The ArnR1-like winged helix-turn-helix domain-containing protein from an unclassified Candidatus Bathyarchaeota presented a mixed chemical problem. Its largely helical site combined aliphatic and aromatic side chains, which favor burial, with acidic and basic ones, which need water or a polar partner. An 89-residue minibinder had to accommodate both.

Target sequence: MNRLLKLYRWRETCVHRNVSESFPSSSEKRSRIRLCLDVLRTISRGVAKPTNIMYRSNLSWGTLMRILDLLTEEGLVEFEIIGKRKIYRITRKGLDTLEYYRKIEEIFMSIE

Starting binder sequence: MNKKEEIKEKIARYKKKLREFEDAFFERAGRFFEERLEARKKKKKKDEGEGGWFFAFLKAMDKIAKRKFKKPKKKLKKLKKLLKKLLKD

Predicted complex (target, then binder):
Amino acid sequence: MNRLLKLYRWRETCVHRNVSESFPSSSEKRSRIRLCLDVLRTISRGVAKPTNIMYRSNLSWGTLMRILDLLTEEGLVEFEIIGKRKIYRITRKGLDTLEYYRKIEEIFMSIE
Amino acid sequence: MNKKEEIKEKIARYKKKLREFEDAFFERAGRFFEERLEARKKKKKKDEGEGGWFFAFLKAMDKIAKRKFKKPKKKLKKLKKLLKKLLKD
């Protein structure tokens, strides 16, 4: 029922520690769910060509293709083939999903 | 230290805690998301393909975020009101 409620944890990284060993911290990398939602939002703003989506999202081609496949499978985006290109657009379900993402973002932005 | 600066410091500390909470919330949500993706891969050939789990996942995230932040939002509002009152003088 709601492991999300109980499973957050504090990670205190000692900032006084020598950082000559560069490890990406888990709090600094964007999770896959955030990448998916950011791609979905990019498409909702009218960015339809995969190469343009890739540049706007700062993703590798392979990662973007996996995200687009997931979003398509979930019915959040759809595409048409025009010439040799897939041209993406958001669906109604995709817009509804983004509405929940926007509400979540607003919760944390109101902290300011 | 005067009262206004004391309240500003409380607000700053409270905002920092809430930001840490946001980071933890998305980190935990991301782990659940990855677990769900792995489970779907293993069951891909049997699933009936109603592609609603992503939407439902976001809807659940929204509910959890609202519930967890209800109390902290009220406290932050009270502190901001107190500061505003003190700044009038």
């Amino acid at each position: 029922m709601n492991r999300l409620l109980k499973l957050y944890r504090w990670r205190e990284t000692c900032v006084h520690r020598n950082v000559s060993e560069s490890f990406p911290s888990s709090s600094e990398k964007r999770s896959r769910i955030r990448l998916c939602l950011d791609v979905l939002r990019t498409i909702s703003r009218g960015v339809a060509k995969p190469t343009n989506i890739m540049y706007r999202s700062n993703l590798s081609w392979g990662t973007l293709m996996r995200i687009l496949d997931l979003l398509t499978e979930e019915g959040l985006v759809e595409f048409e083939i025009i010439g040799k290109r897939k041209i993406y657009r958001i669906t109604r379900k995709g817009l509804d999903t983004l509405e929940y993402y926007r509400k979540i973002e607003e919760i944390f932005m109101s902290i300011e | 230290m005067n009262k206004k600066e004391e309240i500003k410091e409380k607000i700053a500390r409270y905002k920092k805690k809430l930001r840490e909470f946001e980071d933890a919330f998305f980190e935990r949500a991301g782990r659940f998301f990855e677990e769900r993706l792995e489970a779907r891969k293993k069951k891909k050939k049997k699933d009936e393909g109603e592609g609603g789990w992503f939407f439902a996942f976001l809807k659940a995230m929204d509910k959890i975020a609202k519930r967890k932040f209800k109390k902290p939002k009220k406290k932050l509002k009270k502190l901001k009101k107190l500061l505003k009152k003190l700044l009038k003088d």

The starting binder lay against the site with two helices joined by a loop. Each round made one or more substitutions in the template, meaning the best design up to that point. All structures and binding changes described here were computed predictions, and none was observed experimentally.

## Round 1

The mutant with phenylalanine in place of Lys15, leucine in place of Phe54 and glycine in place of Asp62 was predicted to bind far less avidly than the template. It had no reliable pose. In the template, Lys15 had touched target Ile111, Asp62 had rested on target Tyr100, Lys103 and Ile104, and Phe54 had occupied a mostly nonpolar patch including target Cys36, Leu37, Leu70 and Leu76. Leucine may have underfilled that patch and glycine may have loosened the second helix, but the effects were not separable.

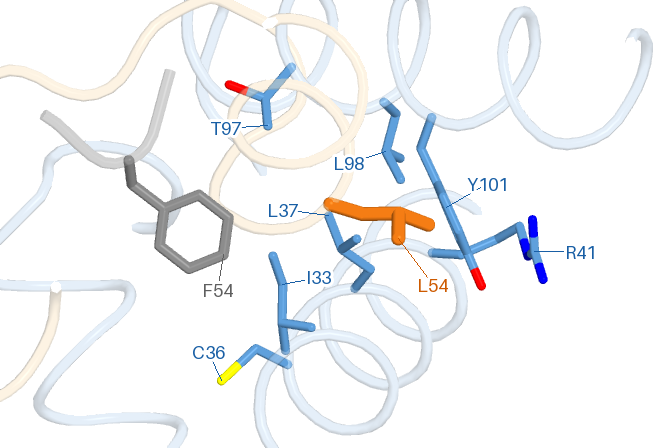
Leucine in place of Phe54, overlaid on the earlier pose near target Cys36, Leu37 and Thr97, with the old side chain gray, the new one orange and target residues blue. In every panel, a dashed line is a polar contact in that particular model; the text follows the consensus of the predictions, so the two can differ.

## Round 2

The form with isoleucine in place of Phe25 and tyrosine in place of Leu58 gripped the target much less tightly in the model. Phe25 had lain against target Phe108, and Leu58 against target Leu37, Thr97 and Tyr101. No trustworthy arrangement emerged for the variant, so the loss of an aromatic pairing and crowding by tyrosine both remained possible causes.

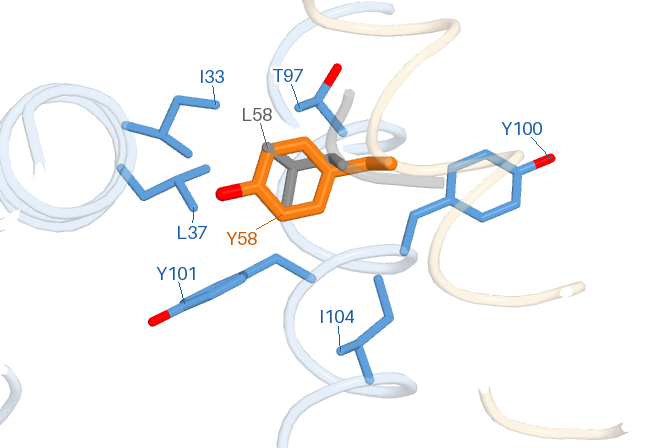
Tyrosine in place of Leu58, with target Leu37, Thr97, Tyr100 and Tyr101.

## Round 3

With valine in place of Glu22 and leucine in place of Phe33, predicted engagement of the target was far worse than with the template. Glu22 had contacted target Phe108, while the Phe33 ring had covered target Arg32 and Ile33. The variant could not be placed with confidence. Leucine lacks a flat aromatic face and valine is a poor helix former, so either could have contributed.

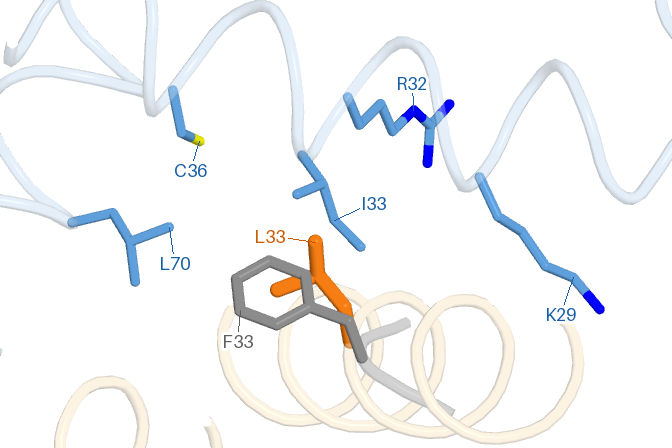
Leucine in place of Phe33, with target Arg32, Ile33, Cys36 and Leu70.

## Round 4

Asparagine in place of both Phe55 and Lys59, with alanine in place of Leu58, amounted to a large predicted setback. Together, the original residues had covered target Leu37, Asp96, Thr97, Tyr100 and Tyr101. Shorter side chains presumably removed much of the nonpolar surface from this part of the second helix, although no dependable pose was available to show it.

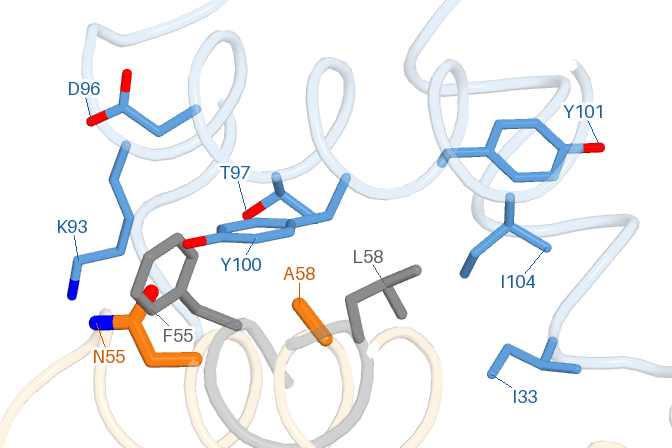
Alanine in place of Leu58 and asparagine in place of Phe55, overlaid on the earlier pose near target Thr97, Tyr100 and Tyr101.

## Round 5

With tyrosine in place of Phe33 as the only substitution, affinity was expected to fall sharply. The ring had rested on target Arg32 and Ile33, and adding a hydroxyl was enough to leave the binder's placement uncertain. This suggested a snug site with little tolerance for extra length or polarity at the ring's tip.

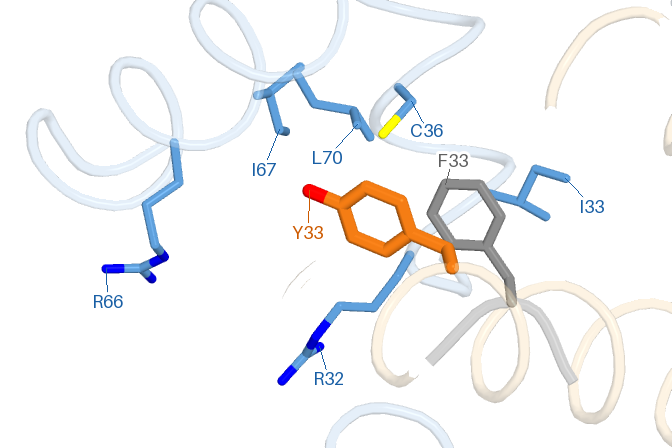
Tyrosine in place of Phe33, with target Arg32, Ile33, Cys36 and Leu70.

## Round 6

Checked in silico, proline in place of Lys46 looked like a downgrade. Neither residue maintained contact with the target from this loop position, yet the binder shifted and its Phe54 lost contact with target Leu70. Proline restricts backbone geometry, so the penalty may have been transmitted through the shape of the loop. The starting design remained the template.

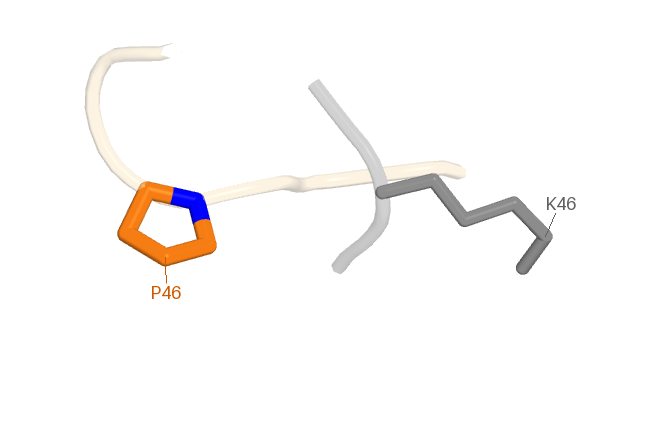
Proline in place of Lys46, with the earlier binder overlaid on the new pose and no target residue near enough to draw.

## Round 7

The mutant with aspartate in place of Gly30 and serine in place of Gly51 was predicted to bind more avidly than the template. Gly30, in the first helix, had only grazed target Ser31 and Ile33. Asp30 hydrogen-bonded to target Ser31 and to the backbone of target Arg32 and Ile33, as suits a carboxylate near the start of a helix, where backbone amides are often unpaired. Ser51, like the glycine before it, made only glancing contact from the loop.

The pose shifted, and binder Glu34 and Leu37 no longer lay against target Arg32. The aspartate offered the more visible explanation for the gain, but it was not tested alone. Both substitutions were carried forward.

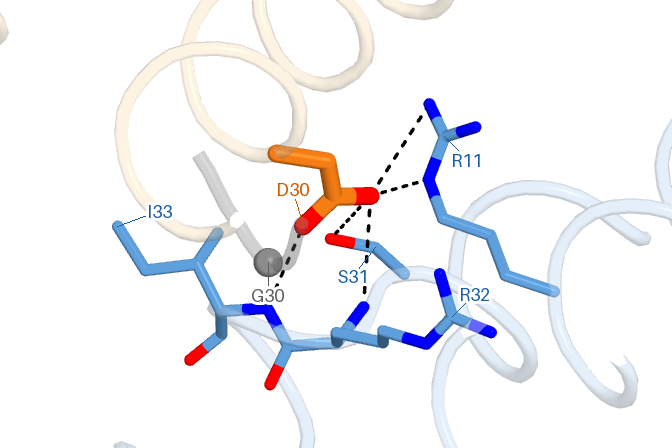
Aspartate in place of Gly30, with target Ser31, Arg32 and Ile33.

## Round 8

The form with lysine in place of Asp47, proline in place of Glu48 and valine in place of Phe69 gripped the target more tightly in the model. The two loop acids had made no lasting contact, whereas Lys47 brushed target Glu73 and Pro48 rested on target Thr72. Removing negative charge near target Glu73 and Glu74 plausibly helped the loop approach. In the second helix, Phe69 had touched target Ile107, Phe108 and Ile111, while Val69 reached only Ile107.

The binder moved, bringing its Lys46 against target Glu73 and its Arg40 against target Leu70, although its Trp53 lost a hydrogen bond to target Glu74. All three substitutions entered the template, their individual contributions unresolved.

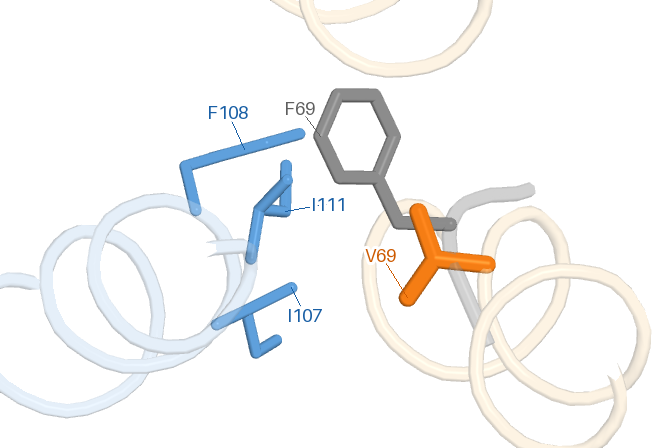
Valine in place of Phe69, with target Ile107, Phe108 and Ile111.

## Round 9

With asparagine in place of Phe33, histidine in place of Glu50 and asparagine in place of Ser51, the target was predicted to be engaged far less well. Phe33 had by then spanned target Arg32, Ile33, Cys36 and Leu70, of which Asn33 retained only Ile33. Glu50 and Ser51 had formed backbone hydrogen bonds with target Glu73, and Ser51 had also bonded to target Glu74 and Lys93. Their replacements scarcely reached the target in the shifted pose. Nonpolar packing and loop hydrogen bonding were thus lost together.

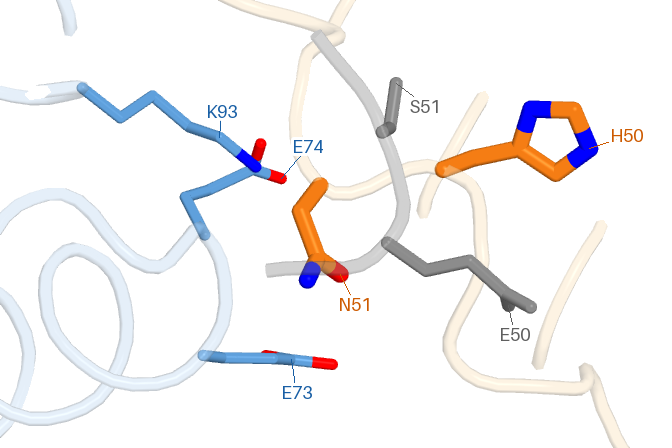
Asparagine in place of Ser51 and histidine in place of Glu50, with target Glu73, Glu74 and Lys93.

## Round 10

Asparagine in place of Arg40 and glutamate in place of Phe54 together made a severe computed setback. Arg40 had formed a salt bridge with target Glu73, and Phe54 had nestled among target Ile33, Cys36, Leu37, Leu70, Leu71 and Leu76. No credible pose resulted. A carboxylate would be costly to bury in that patch, especially beside target Glu74, and asparagine could not replace the arginine's charge.

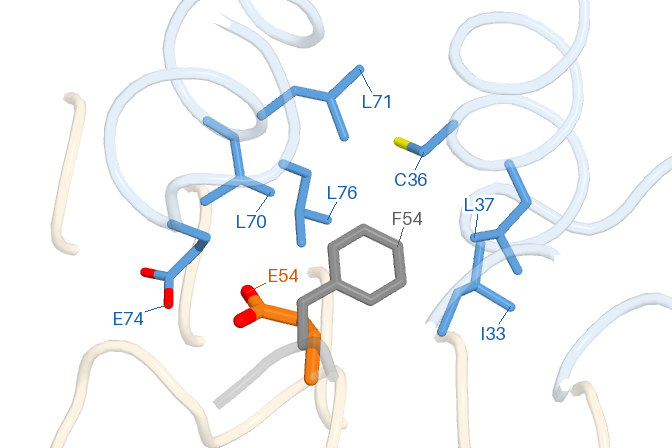
Glutamate in place of Phe54, with target Leu37, Leu70, Leu71, Glu74 and Leu76.

## Round 11

Given tyrosine in place of Glu22 and histidine in place of Phe26, affinity was expected to drop steeply. Tyr22 kept the contact with target Phe108 and added a hydrogen bond to target Arg34. His26 bonded to target Tyr101 but gave up the phenylalanine's packing on target Ile104 and Phe108, and binder Phe25 also left Phe108. The new polar contacts apparently did not repay the lost nonpolar burial.

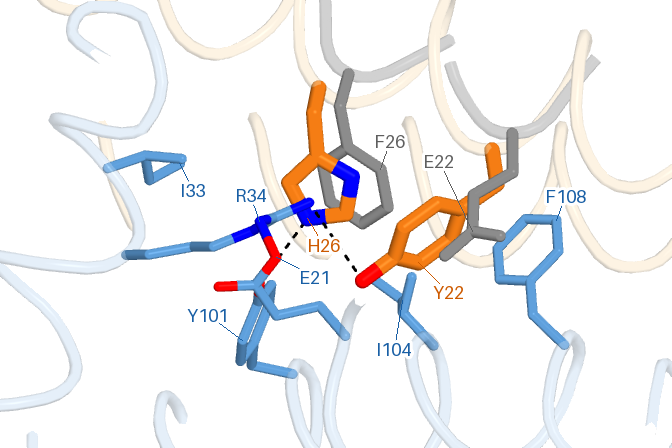
Histidine in place of Phe26 and tyrosine in place of Glu22, with target Arg34, Tyr101, Ile104 and Phe108.

## Round 12

In silico, the combination of aspartate in place of Glu34, proline in place of Lys46 and glycine in place of Asp62 looked like a major downgrade. Asp34 preserved the salt bridge to target Arg32 but not the packing against it. Pro46 largely withdrew from target Glu73, and binder Glu50 and Ser51 lost their backbone bonds to that residue. Gly62 only skimmed target Tyr100 and Ile104, on which the aspartate had rested. The loop changes were consistent with round 6, though any of the substitutions could have mattered.

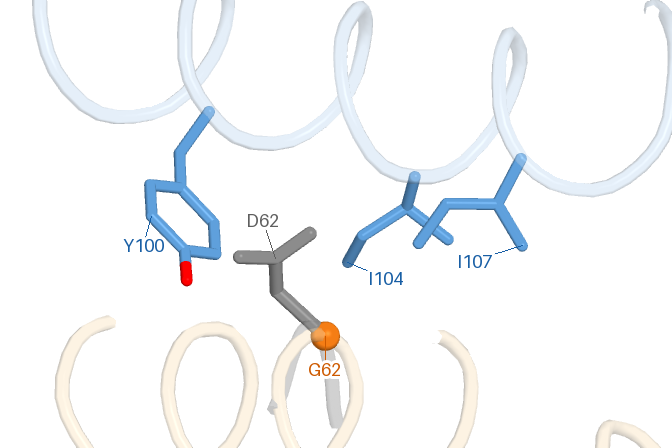
Glycine in place of Asp62, with the earlier binder overlaid on the new pose near target Tyr100, Ile104 and Ile107.

## Round 13

The mutant with isoleucine in place of Leu58 was predicted to bind about as well as the template. Isoleucine preserved the contacts with target Leu37, Thr97 and Tyr101 and also reached Tyr100, while binder Phe54 lost touch with target Ile33. An aliphatic side chain of this size appeared adequate whatever its branching. The template kept leucine.

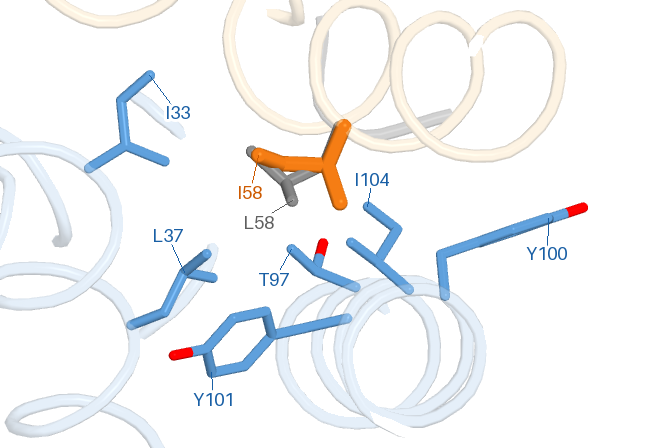
Isoleucine in place of Leu58, with the earlier binder overlaid on the new pose near target Leu37, Thr97, Tyr100 and Tyr101.

## Round 14

The form with leucine in place of Ala65 had a much weaker modelled grip. Alanine had touched target Phe108, and leucine extended to Ile104 and Ile107 as well. However, the pose moved, binder Phe26 lost target Ile104, and binder Glu50 lost its backbone bond to target Glu73. The larger side chain probably acted as a wedge in an already closely packed region.

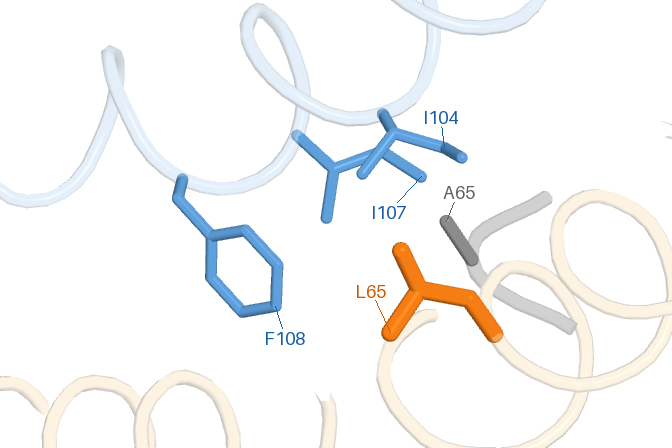
Leucine in place of Ala65, with target Ile104, Ile107 and Phe108.

## Round 15

With glutamate in place of Arg40 and asparagine in place of Glu50, predicted engagement was worse than with the template. The arginine's salt bridge to target Glu73 and its packing on target Leu70 disappeared, and Glu40 found no steady partner. Asn50 lost the backbone bond to Glu73, while binder Pro48 and Gly49 parted from target Thr72. Charge reversal beside an acidic surface was a plausible cause, though it was not isolated.

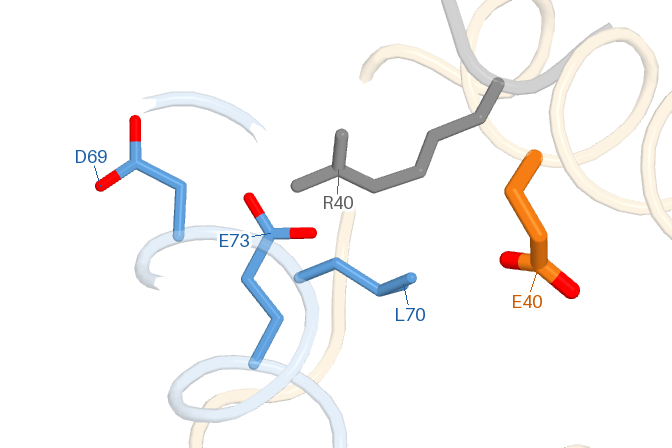
Glutamate in place of Arg40, with target Asp69, Leu70 and Glu73.

## Round 16

Phenylalanine in place of binder Leu76 was a large predicted setback. The leucine, late in the second helix, had lightly touched target Ile111, and the ring packed against it more fully. Elsewhere, binder Phe26, Arg40 and Pro48 lost their respective contacts with target Ile104, Leu70 and Thr72. The added bulk may have disturbed the overall fit, but the local contacts did not explain so large a loss.

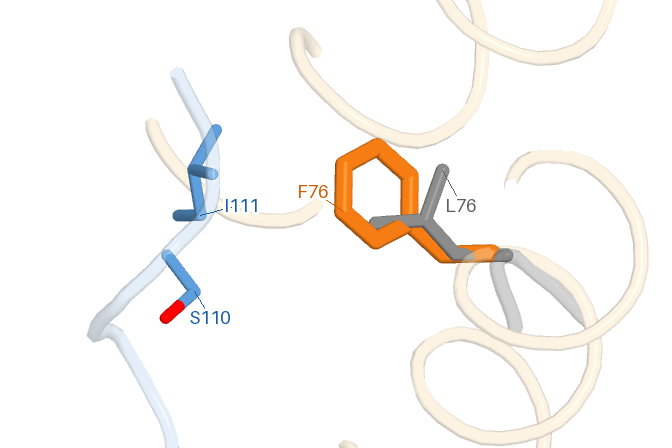
Phenylalanine in place of binder Leu76, with the earlier binder overlaid on the new pose near target Ser110 and Ile111.

## Round 17

For methionine in place of Leu18, histidine in place of Gly49 and asparagine in place of Phe54, affinity was expected to decrease greatly. Leu18 had rested on target Ile111, and the Gly49 backbone had bonded to target Thr72 and Glu73. As with the earlier variants lacking Phe54, no convincing pose was found. That pattern implicated the ring's burial in the leucine-rich patch, although other substitutions accompanied its removal each time.

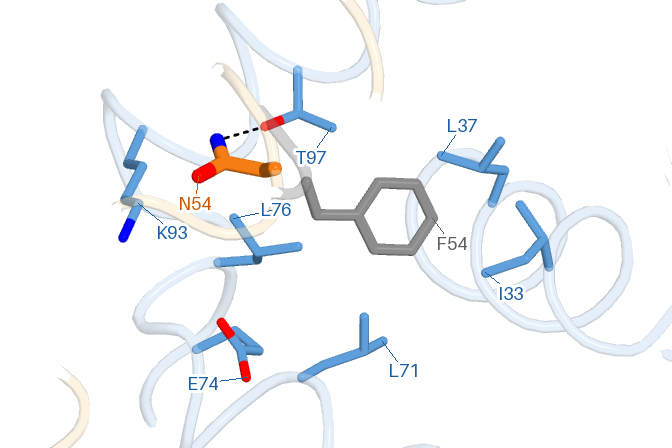
Asparagine in place of Phe54, with target Leu37, Leu71, Glu74 and Leu76.

## Round 18

Assessed in silico, glutamine in place of Gly52 looked like an upgrade. The glycine, at the end of the loop, had only brushed target Glu74 and Lys93, whereas the glutamine formed a hydrogen bond with Lys93. A neutral amide suited a position near both an acid and a base. The new bond apparently outweighed the contacts lost by binder Phe26, Leu58 and Asp62 with target Arg34, Leu37 and Lys103, respectively. Gln52 was carried forward.

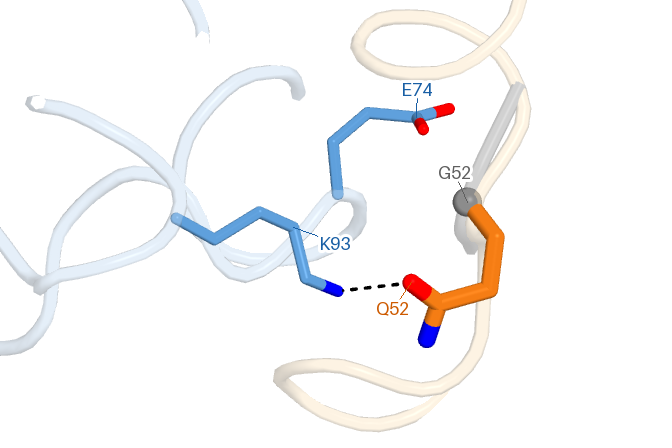
Glutamine in place of Gly52, with the earlier binder overlaid on the new pose near target Glu74 and Lys93.

## Round 19

The mutant with tyrosine in place of Phe33, now made in the updated template, was predicted to bind far less avidly. Tyrosine kept target Arg32 and Ile33 but exchanged Cys36 for Leu70, and no hydrogen bond from its hydroxyl to the target was evident. Binder Phe54 also lost target Cys36, and binder Arg40 lost target Leu70. As in round 5, the hydroxyl seemed poorly accommodated, here apparently disturbing neighboring packing.

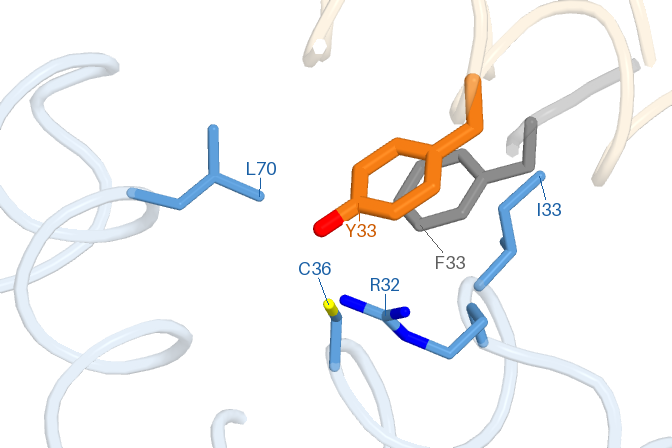
Tyrosine in place of Phe33, with target Arg32, Ile33, Cys36 and Leu70.

## The final design and the target's preferences

The best design overall was that of round 18, carrying Asp30, Lys47, Pro48, Ser51, Gln52 and Val69. Its interface was modelled with confidence, and it was predicted to bind far better than the starting design.

Final binder sequence: MNKKEEIKEKIARYKKKLREFEDAFFERADRFFEERLEARKKKKKKKPGESQWFFAFLKAMDKIAKRKVKKPKKKLKKLKKLLKKLLKD

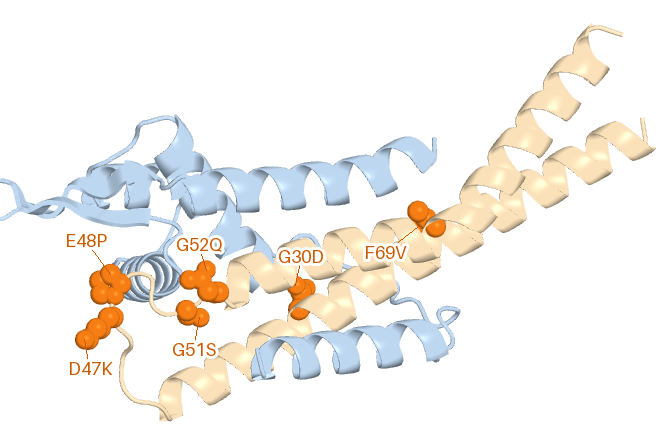
The whole final complex, with the target pale blue, the binder pale orange and the side chains that differ from the start as orange spheres.

The predictions favored a nonpolar core built on binder Phe33, against target Arg32, Ile33 and Cys36, and binder Phe54, in the adjoining leucine-rich patch. Binder Phe25 and Phe26 covered target Phe108, while Phe55 and a leucine or isoleucine at binder position 58 covered the surface around target Thr97. Of these phenylalanines, only Phe33 was tested alone.

Around that core, the predictions favored well-placed polar groups: a carboxylate at binder position 30 near target Ser31, arginine at 40 facing target Glu73, and an amide at 52 reaching target Lys93. They also favored a loop without acids at binder positions 47 and 48, whose backbone could bond to target Thr72 and Glu73. Apart from Gln52, these preferences rested on combined substitutions.

The features the predictions advised against were a ring hydroxyl at binder position 33, proline at 46, and added bulk at 65 or 76, along with combinations that put small or polar residues in the core.